Biochemist: The target is a bacterial cupin domain-containing protein: MNIFRLQQLTAEQAAGGRRYLEFLRASSLSAGLYVLPVSAIDTQQPHTEDEVYYVVQGRGMVQVASENRAIEPGTTIFVPARVAHRFHTITEELVLLVFFAPAEGSRAAS

The starting nanobody, numbered sequentially along its chain, is: QVQLQESGGGLVQAGGSLRLSCAASGGTVSTLAMGWFRQAPGKEREFVAASSRNGGSTYYADSVRGRFTISRDNAKNTVYLEMNSLKPEDTAVYYCAANRTNHLDYTVPREYIFWGQGTQVTVSS

Structure prediction before any mutation:
């Protein structure tokens, strides 16, 4: 049984120093913790899988295709496969849970 | 589990060209964000070039833009760094690096999880 606690994930992400910490990978889904500091530039590229973000902490904006929306803790965002998106105008450090279906990158070669 | 092995380094005269290869095993390069870094003696590892998964976007350090090209051959599970118009200051050990996610700052070495052992490039004047 794999249990993932936010405090432990956050500590691991901080210790590793990477913006993104993948903590779960199966064929049908993957999950990670994505941390963006205030004023960070989100340089991510469209991914080949459907994606859901959940905002754990922080405040900023998200652009999905041509639409922009303010985000705050408790916000859930669905981004369809291959749709360009980015977080921007980050005024409080963003801590995001990220879920892919299927696992991130698994459809990249097709 | 992803393992990376660089090759193609060597000695070349200034103005010359060289192509580095980064062969992957235990993973598929098309599903990886890939980066090239270099380290000269006594210096910190510096960013050279990177490619997002699927080759959708490429990034270059200002010092190599227009001279170096990152590319992929998915059939050979290999990423290349084509280096043209080489200068003595390009002399370094070149490292290939990877991560499974596109959620990274491509220019920062710490963002990458998997690393090769490096290949020496020496550019003589």
């Amino acid at each position: 049984m794999n249990i993932f606690r936010l405090q432990q994930l956050t500590a691991e992400q901080a210790a590793g120093g990477r913006r993104y910490l993948e903590f779960l990978r199966a064929s049908s889904l993957s999950a990670g913790l994505y941390v963006l500091p205030v004023s960070a530039i989100d340089t991510q590229q469209p991914h080949t899988e459907d994606e859901v973000y959940y905002v754990v902490q922080g405040r900023g904006m998200v652009q999905v295709a041509s639409e922009n929306r303010a985000i705050e803790p408790g916000t859930t965002i669905f981004v369809p496969a291959r749709v360009a998106h980015r977080f921007h105008t980050i005024t409080e450090e963003l801590v995001l849970l990220v879920f892919f279906a299927p696992a991130e990158g698994s459809r990249a070669a097709s | 589990q992803v393992q990376l092995q660089e090759s193609g380094g060597g000695l070349v005269q200034a103005g010359g060209s060289l192509r580095l290869s980064c062969a992957a095993s235990g993973g598929t390069v098309s599903t990886l964000a890939m980066g090239w870094f270099r380290q000269a003696p006594g210096k910190e590892r510096e960013f050279v070039a990177a490619s997002s998964r699927n080759g959708g976007s490429t990034y270059y350090a200002d010092s190599v833009r227009g001279r170096f090209t990152i590319s992929r051959d998915n059939a050979k599970n290999t990423v290349y760094l084509e280096m043209n118009s080489l200068k003595p200051e390009d002399t370094a050990v070149y490292y290939c690096a990877a991560n499974r996610t596109n959620h990274l700052d491509y220019t920062v070495p710490r963002e990458y999880i998997f690393w090769g052992q490096g290949t020496q490039v020496t550019v003589s004047s």

Structural biologist: Every structure and outcome here is computed, so the rankings reflect predicted interface scores rather than measured affinities.

Biochemist: What does S57D/N102D/H103L/I113E do?

Structural biologist: It outperforms the start in silico and becomes the incumbent. In CDR3, Asp102 trades a backbone hydrogen bond to target Glu104 for bonds to target His47 and the Gln45 backbone. Leu103 gives up histidine's hydrogen bonds to target Gln44, Glu51 and Tyr53, but keeps nonpolar contact with target Tyr20 and Tyr34. Asp57 and Glu113 retain their predecessors' contacts with target Gln45 and Arg18, respectively. No single replacement can take the credit.

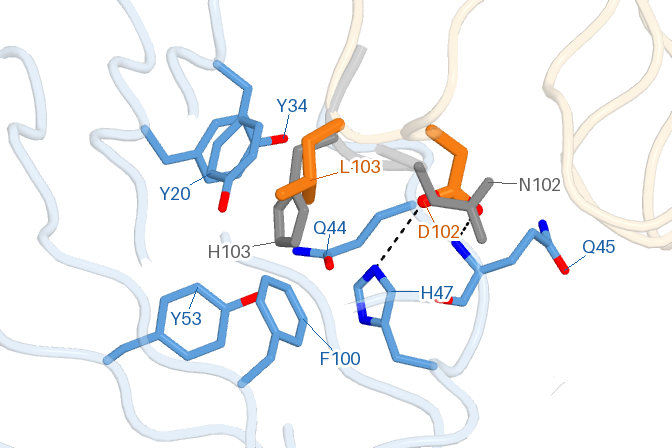
H103L and N102D near target Tyr20, Tyr34, Gln45 and His47, with old side chains gray, new ones orange and target residues blue. Here and below, any dashes link polar atoms that lie close in one sampled model; only those that persist from model to model count as bonds in the text.

Biochemist: And Y59N/L103F/D105E/Y106W?

Structural biologist: That mutant ranks worse. Phe103 additionally reaches target His47 and Phe100, Glu105 preserves the salt bridge to target Arg19, and Trp106 adds a hydrogen bond to target Thr43. However, binder Thr101, Asp102 and Arg110 lose hydrogen bonds, so the bulkier side chains may displace CDR3.

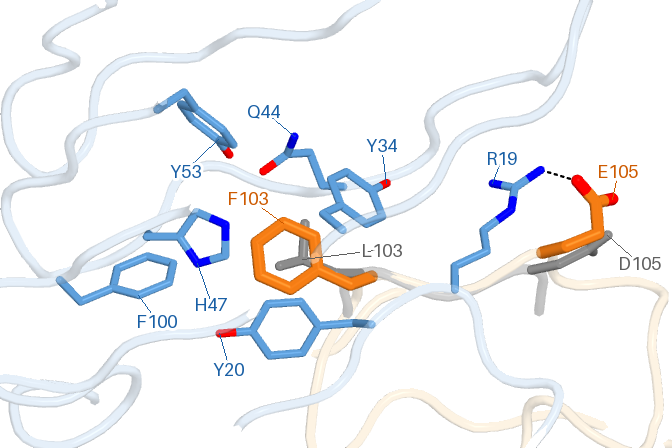
L103F and D105E with target Arg19, Tyr20, Tyr34 and Phe100.

Biochemist: How does T31S/Y59L/D102N/D105S fare?

Structural biologist: It is far inferior by the score, with no reliable docking. Asp105's salt bridge to target Arg19 needs a negative charge, which serine lacks, and position 102 loses its charge too. Either could matter.

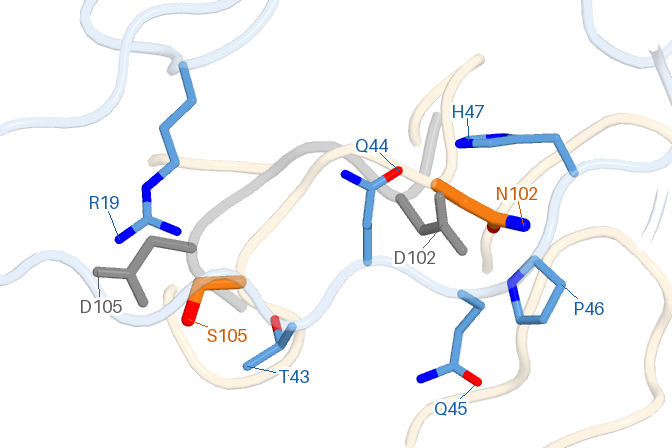
D102N and D105S with target Arg19, Gln45 and His47.

Biochemist: What about R110W/E113W?

Structural biologist: It ranks much worse, and its placement is uncertain. In the incumbent, these CDR3 residues meet the target's Gly17–Arg18 loop, which may not accommodate such large rings.

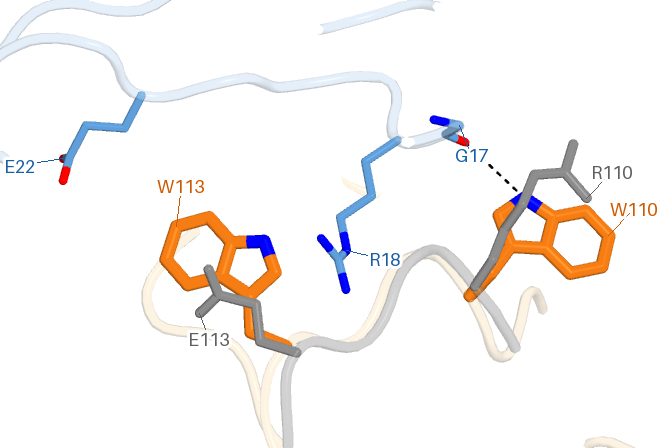
R110W and E113W with target Gly17, Arg18 and Glu22.

Biochemist: Next is S52I/G56N/Y106E/E113H.

Structural biologist: It underperforms badly in silico, yielding no trustworthy complex. The replacements enlarge small CDR2 residues beside target Gln45, remove the ring against target Thr43 and take away an acid beside target Arg18. Their effects cannot be separated.

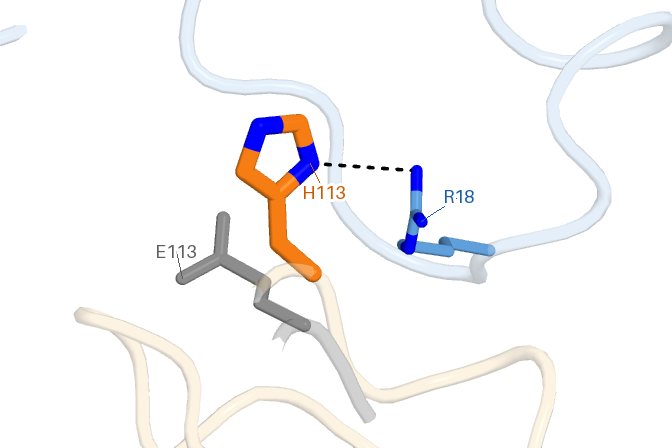
E113H beside target Arg18.

Biochemist: And G56L/L104Y?

Structural biologist: It ranks about level, so the incumbent stays. Leu56 finds no lasting partner. Binder Tyr104 makes a backbone hydrogen bond to target Thr43, which leucine only grazes, but binder Thr101 and Asp102 lose hydrogen bonds. These changes may cancel.

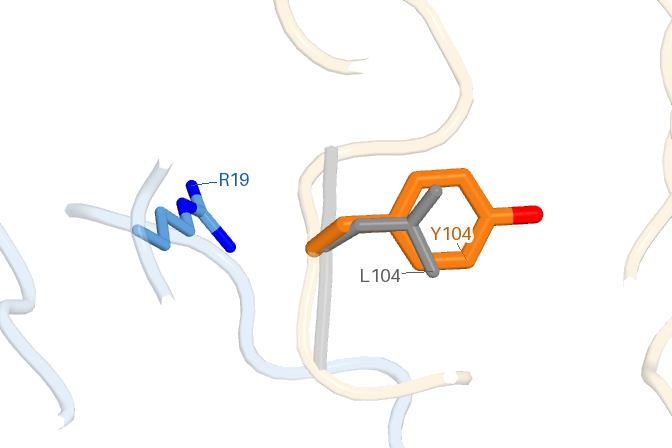
L104Y near target Arg19.

Biochemist: What happens with Y59W/T101V/L103F/L104N?

Structural biologist: It ranks far worse, without a dependable binding mode. Valine lacks the hydroxyl with which Thr101 can bond to target Glu104, and Phe103 again adds bulk where leucine meets target Tyr20 and Tyr34. Both are possible causes.

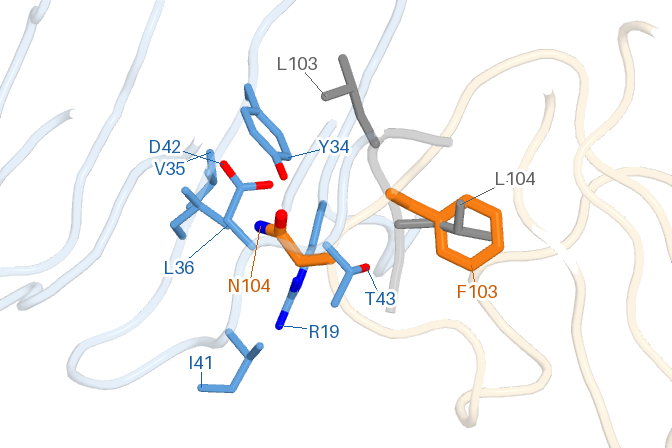
L103F and L104N, laid onto the earlier design's pose, near target Arg19, Tyr34 and Thr43.

Biochemist: What of L103V/R110G?

Structural biologist: This mutant is greatly inferior by the score, and its position is unresolved. Valine may be too short to reach target Tyr20 and Tyr34, while glycine could loosen the backbone that bonds to target Arg18.

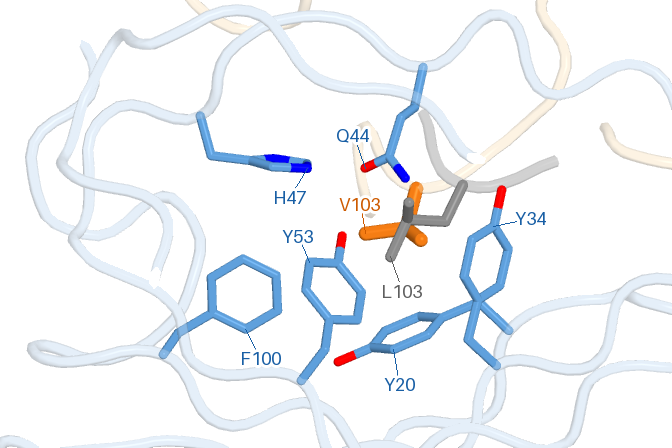
L103V with target Tyr20, Tyr34 and Gln44.

Biochemist: How about R53W/T107S?

Structural biologist: It is superior by the score and takes over as incumbent. In CDR2, Trp53 gives up arginine's salt bridge to target Glu104 and lies against target Gln45. Binder Asn54 gains a hydrogen bond to that glutamine, and Asp102 now rests against target His47. Position 107 stays off the interface, so the broad tryptophan ring is the likelier cause, though it is not isolated.

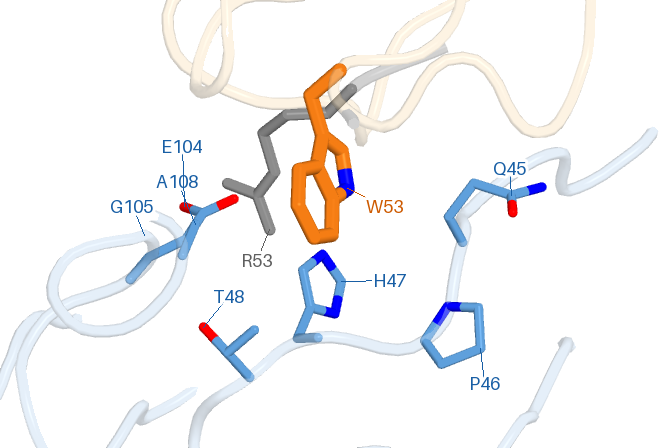
R53W with target Gln45, His47 and Glu104.

Biochemist: And Y59N/D102G?

Structural biologist: It underperforms the incumbent in silico. Asn59 loses tyrosine's contact with target Thr43. Gly102 has no side chain to offer target His47 and instead bonds through its backbone to target Glu104. Binder Trp53 and Asn54 also leave target Gln45, suggesting that these contacts depend on one another.

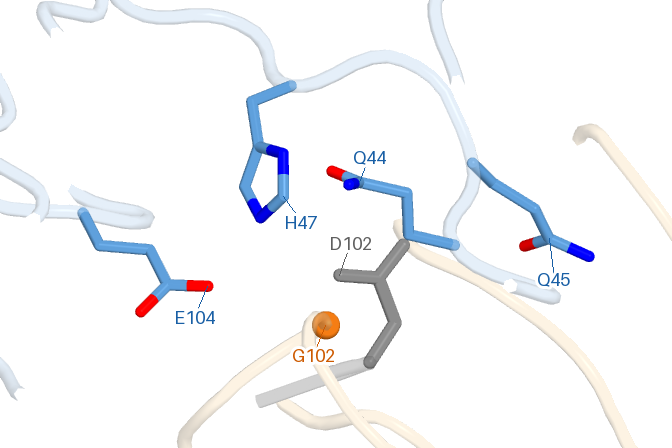
D102G with target Gln44, Gln45, His47 and Glu104.

Biochemist: What does A33Y do alone?

Structural biologist: It ranks better and is carried forward. This CDR1 alanine has no stable target contact, and tyrosine merely brushes target Thr43. Meanwhile, binder Trp53 moves from target Gln45 to His47, and binder Ser52 also leaves Gln45. The ring may help by repositioning CDR2, but the contacts do not clearly explain the gain.

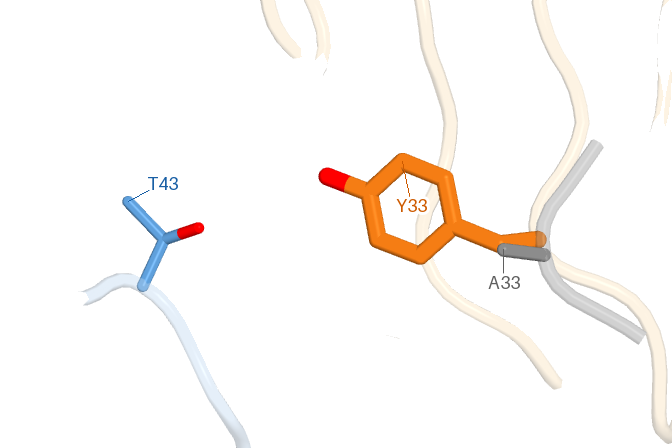
A33Y near target Thr43.

Biochemist: And L104Y by itself?

Structural biologist: It ranks far worse, with no credible docking. The incumbent's Leu104 makes a backbone hydrogen bond to target Arg19, which a larger ring might disturb. The same replacement features in the earlier tie, so its cost apparently depends on the surrounding sequence.

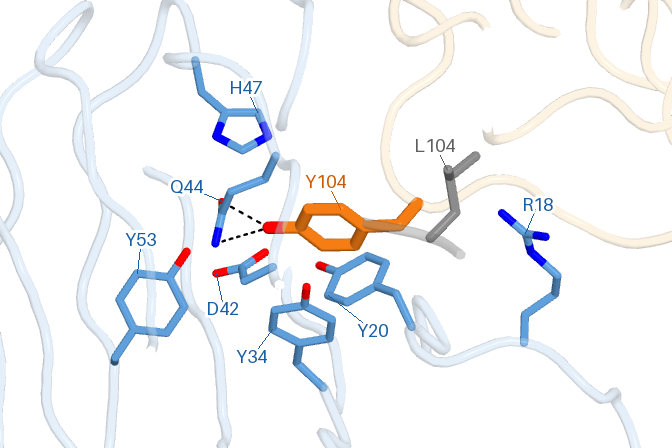
L104Y with target Arg18, Tyr20, Tyr34 and Gln44.

Biochemist: What about L103I?

Structural biologist: It underperforms heavily in silico and cannot be placed reliably. Leucine nestles against target Tyr20, Tyr34 and Gln44. Isoleucine is equally large and similarly hydrophobic but branches nearer the backbone, so shape probably matters here.

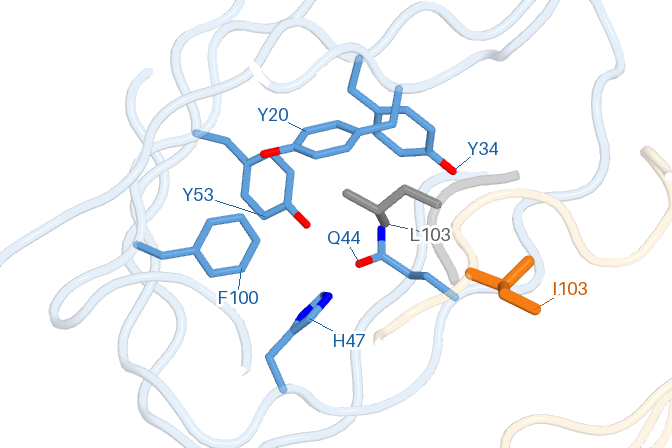
L103I with target Tyr20, Tyr34 and Gln44.

Biochemist: Next comes Y33R/D102E/L104P/Y106F.

Structural biologist: It is far inferior by the score, and the binder shifts. Arg33 has no stable partner, and Phe106 moves from target Thr43 to Gln45. Glu102 loses aspartate's bond to target His47, perhaps through its extra length. Pro104, which lacks a backbone NH, meets target Tyr20 instead of bonding to Arg19.

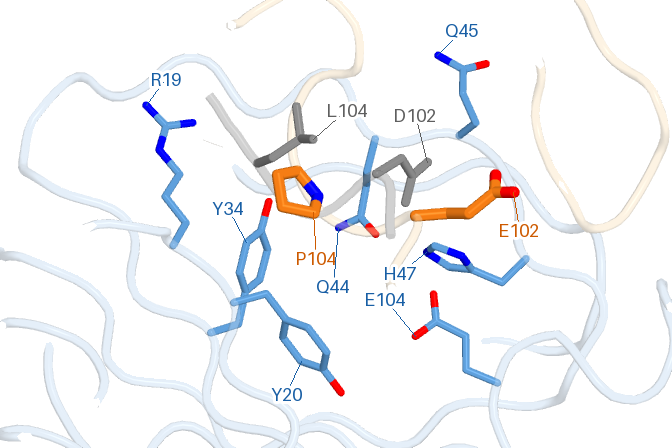
D102E and L104P with target Arg19, Tyr20, His47 and Glu104.

Biochemist: And G56R/D102V/L104G/R110E?

Structural biologist: That ranks much worse. Arg56 finds no partner, and nonpolar Val102 loses the bond to target His47. Gly104's backbone switches from target Arg19 to Thr43, while Glu110 loses the backbone bond to target Arg18. CDR3 seems to lose its grip on both target loops.

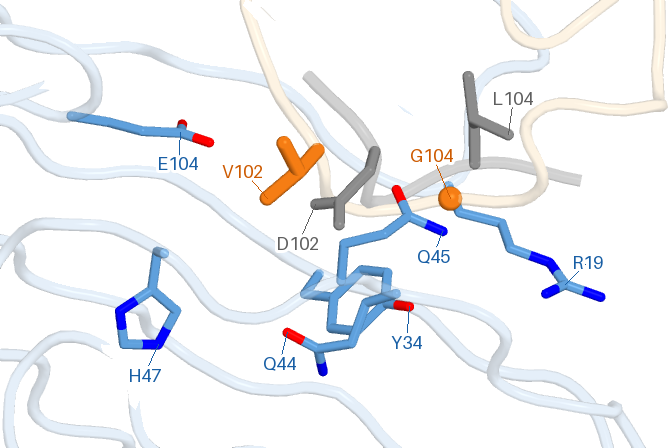
D102V and L104G with target Arg19, Gln45 and His47.

Biochemist: How does L32A/D102Q/L103H/P109A compare?

Structural biologist: It underperforms by a wide margin in silico. Positions 32 and 109 stay off the interface. His103 regains its hydrogen bonds to target Gln44, Glu51 and Tyr53, but Gln102 abandons target His47 for Pro46 and Glu104, and binder Asp57 loses its bond to target Gln45. The restored bonds apparently do not compensate.

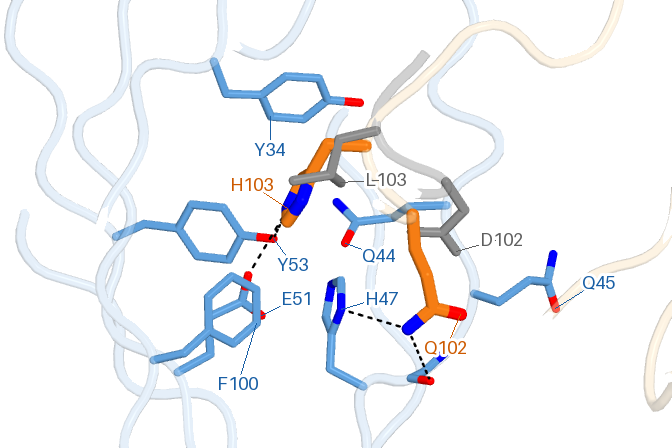
L103H and D102Q with target Gln44, Pro46, His47, Glu51 and Tyr53.

Biochemist: Which design is best overall?

Structural biologist: The one carrying A33Y/R53W/S57D/N102D/H103L/T107S/I113E, which ranks far better than the start and has a confidently predicted interface: QVQLQESGGGLVQAGGSLRLSCAASGGTVSTLYMGWFRQAPGKEREFVAASSWNGGDTYYADSVRGRFTISRDNAKNTVYLEMNSLKPEDTAVYYCAANRTDLLDYSVPREYEFWGQGTQVTVSS

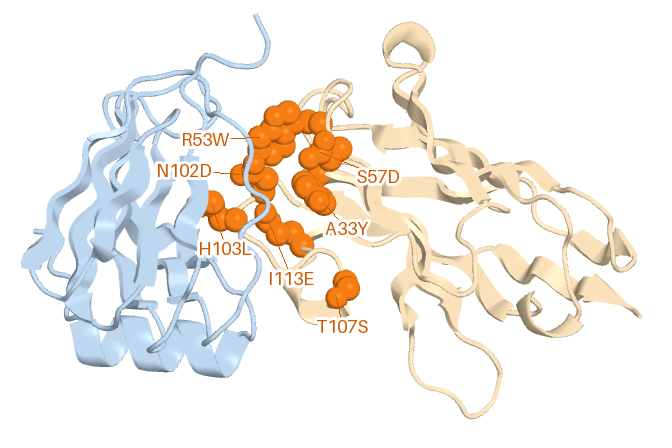
The final complex, with the target pale blue, the binder pale orange and side chains that differ from the start as orange spheres.

Biochemist: What does this target want from a binder?

Structural biologist: The predictions favor an interface carried mainly by CDR3. They favor leucine at 103 against target Tyr20 and Tyr34, a short acid at 102 bonding to target Gln45 and His47, and threonine at 101 for target Glu104. Binder Asp105 pairs with target Arg19, while Leu104 and residues 110–112 hydrogen-bond along the target's Arg18–Arg19 stretch. Around these, the predictions favor Trp53 against target His47, Asp57 bonding to target Gln45, and tyrosines at 33, 59 and 106 near target Thr43.

The clearest things to avoid are isoleucine at 103 and, in this background, tyrosine at 104. Every mutant replacing Asp102 or Arg110 also ranks worse, though always with other replacements present.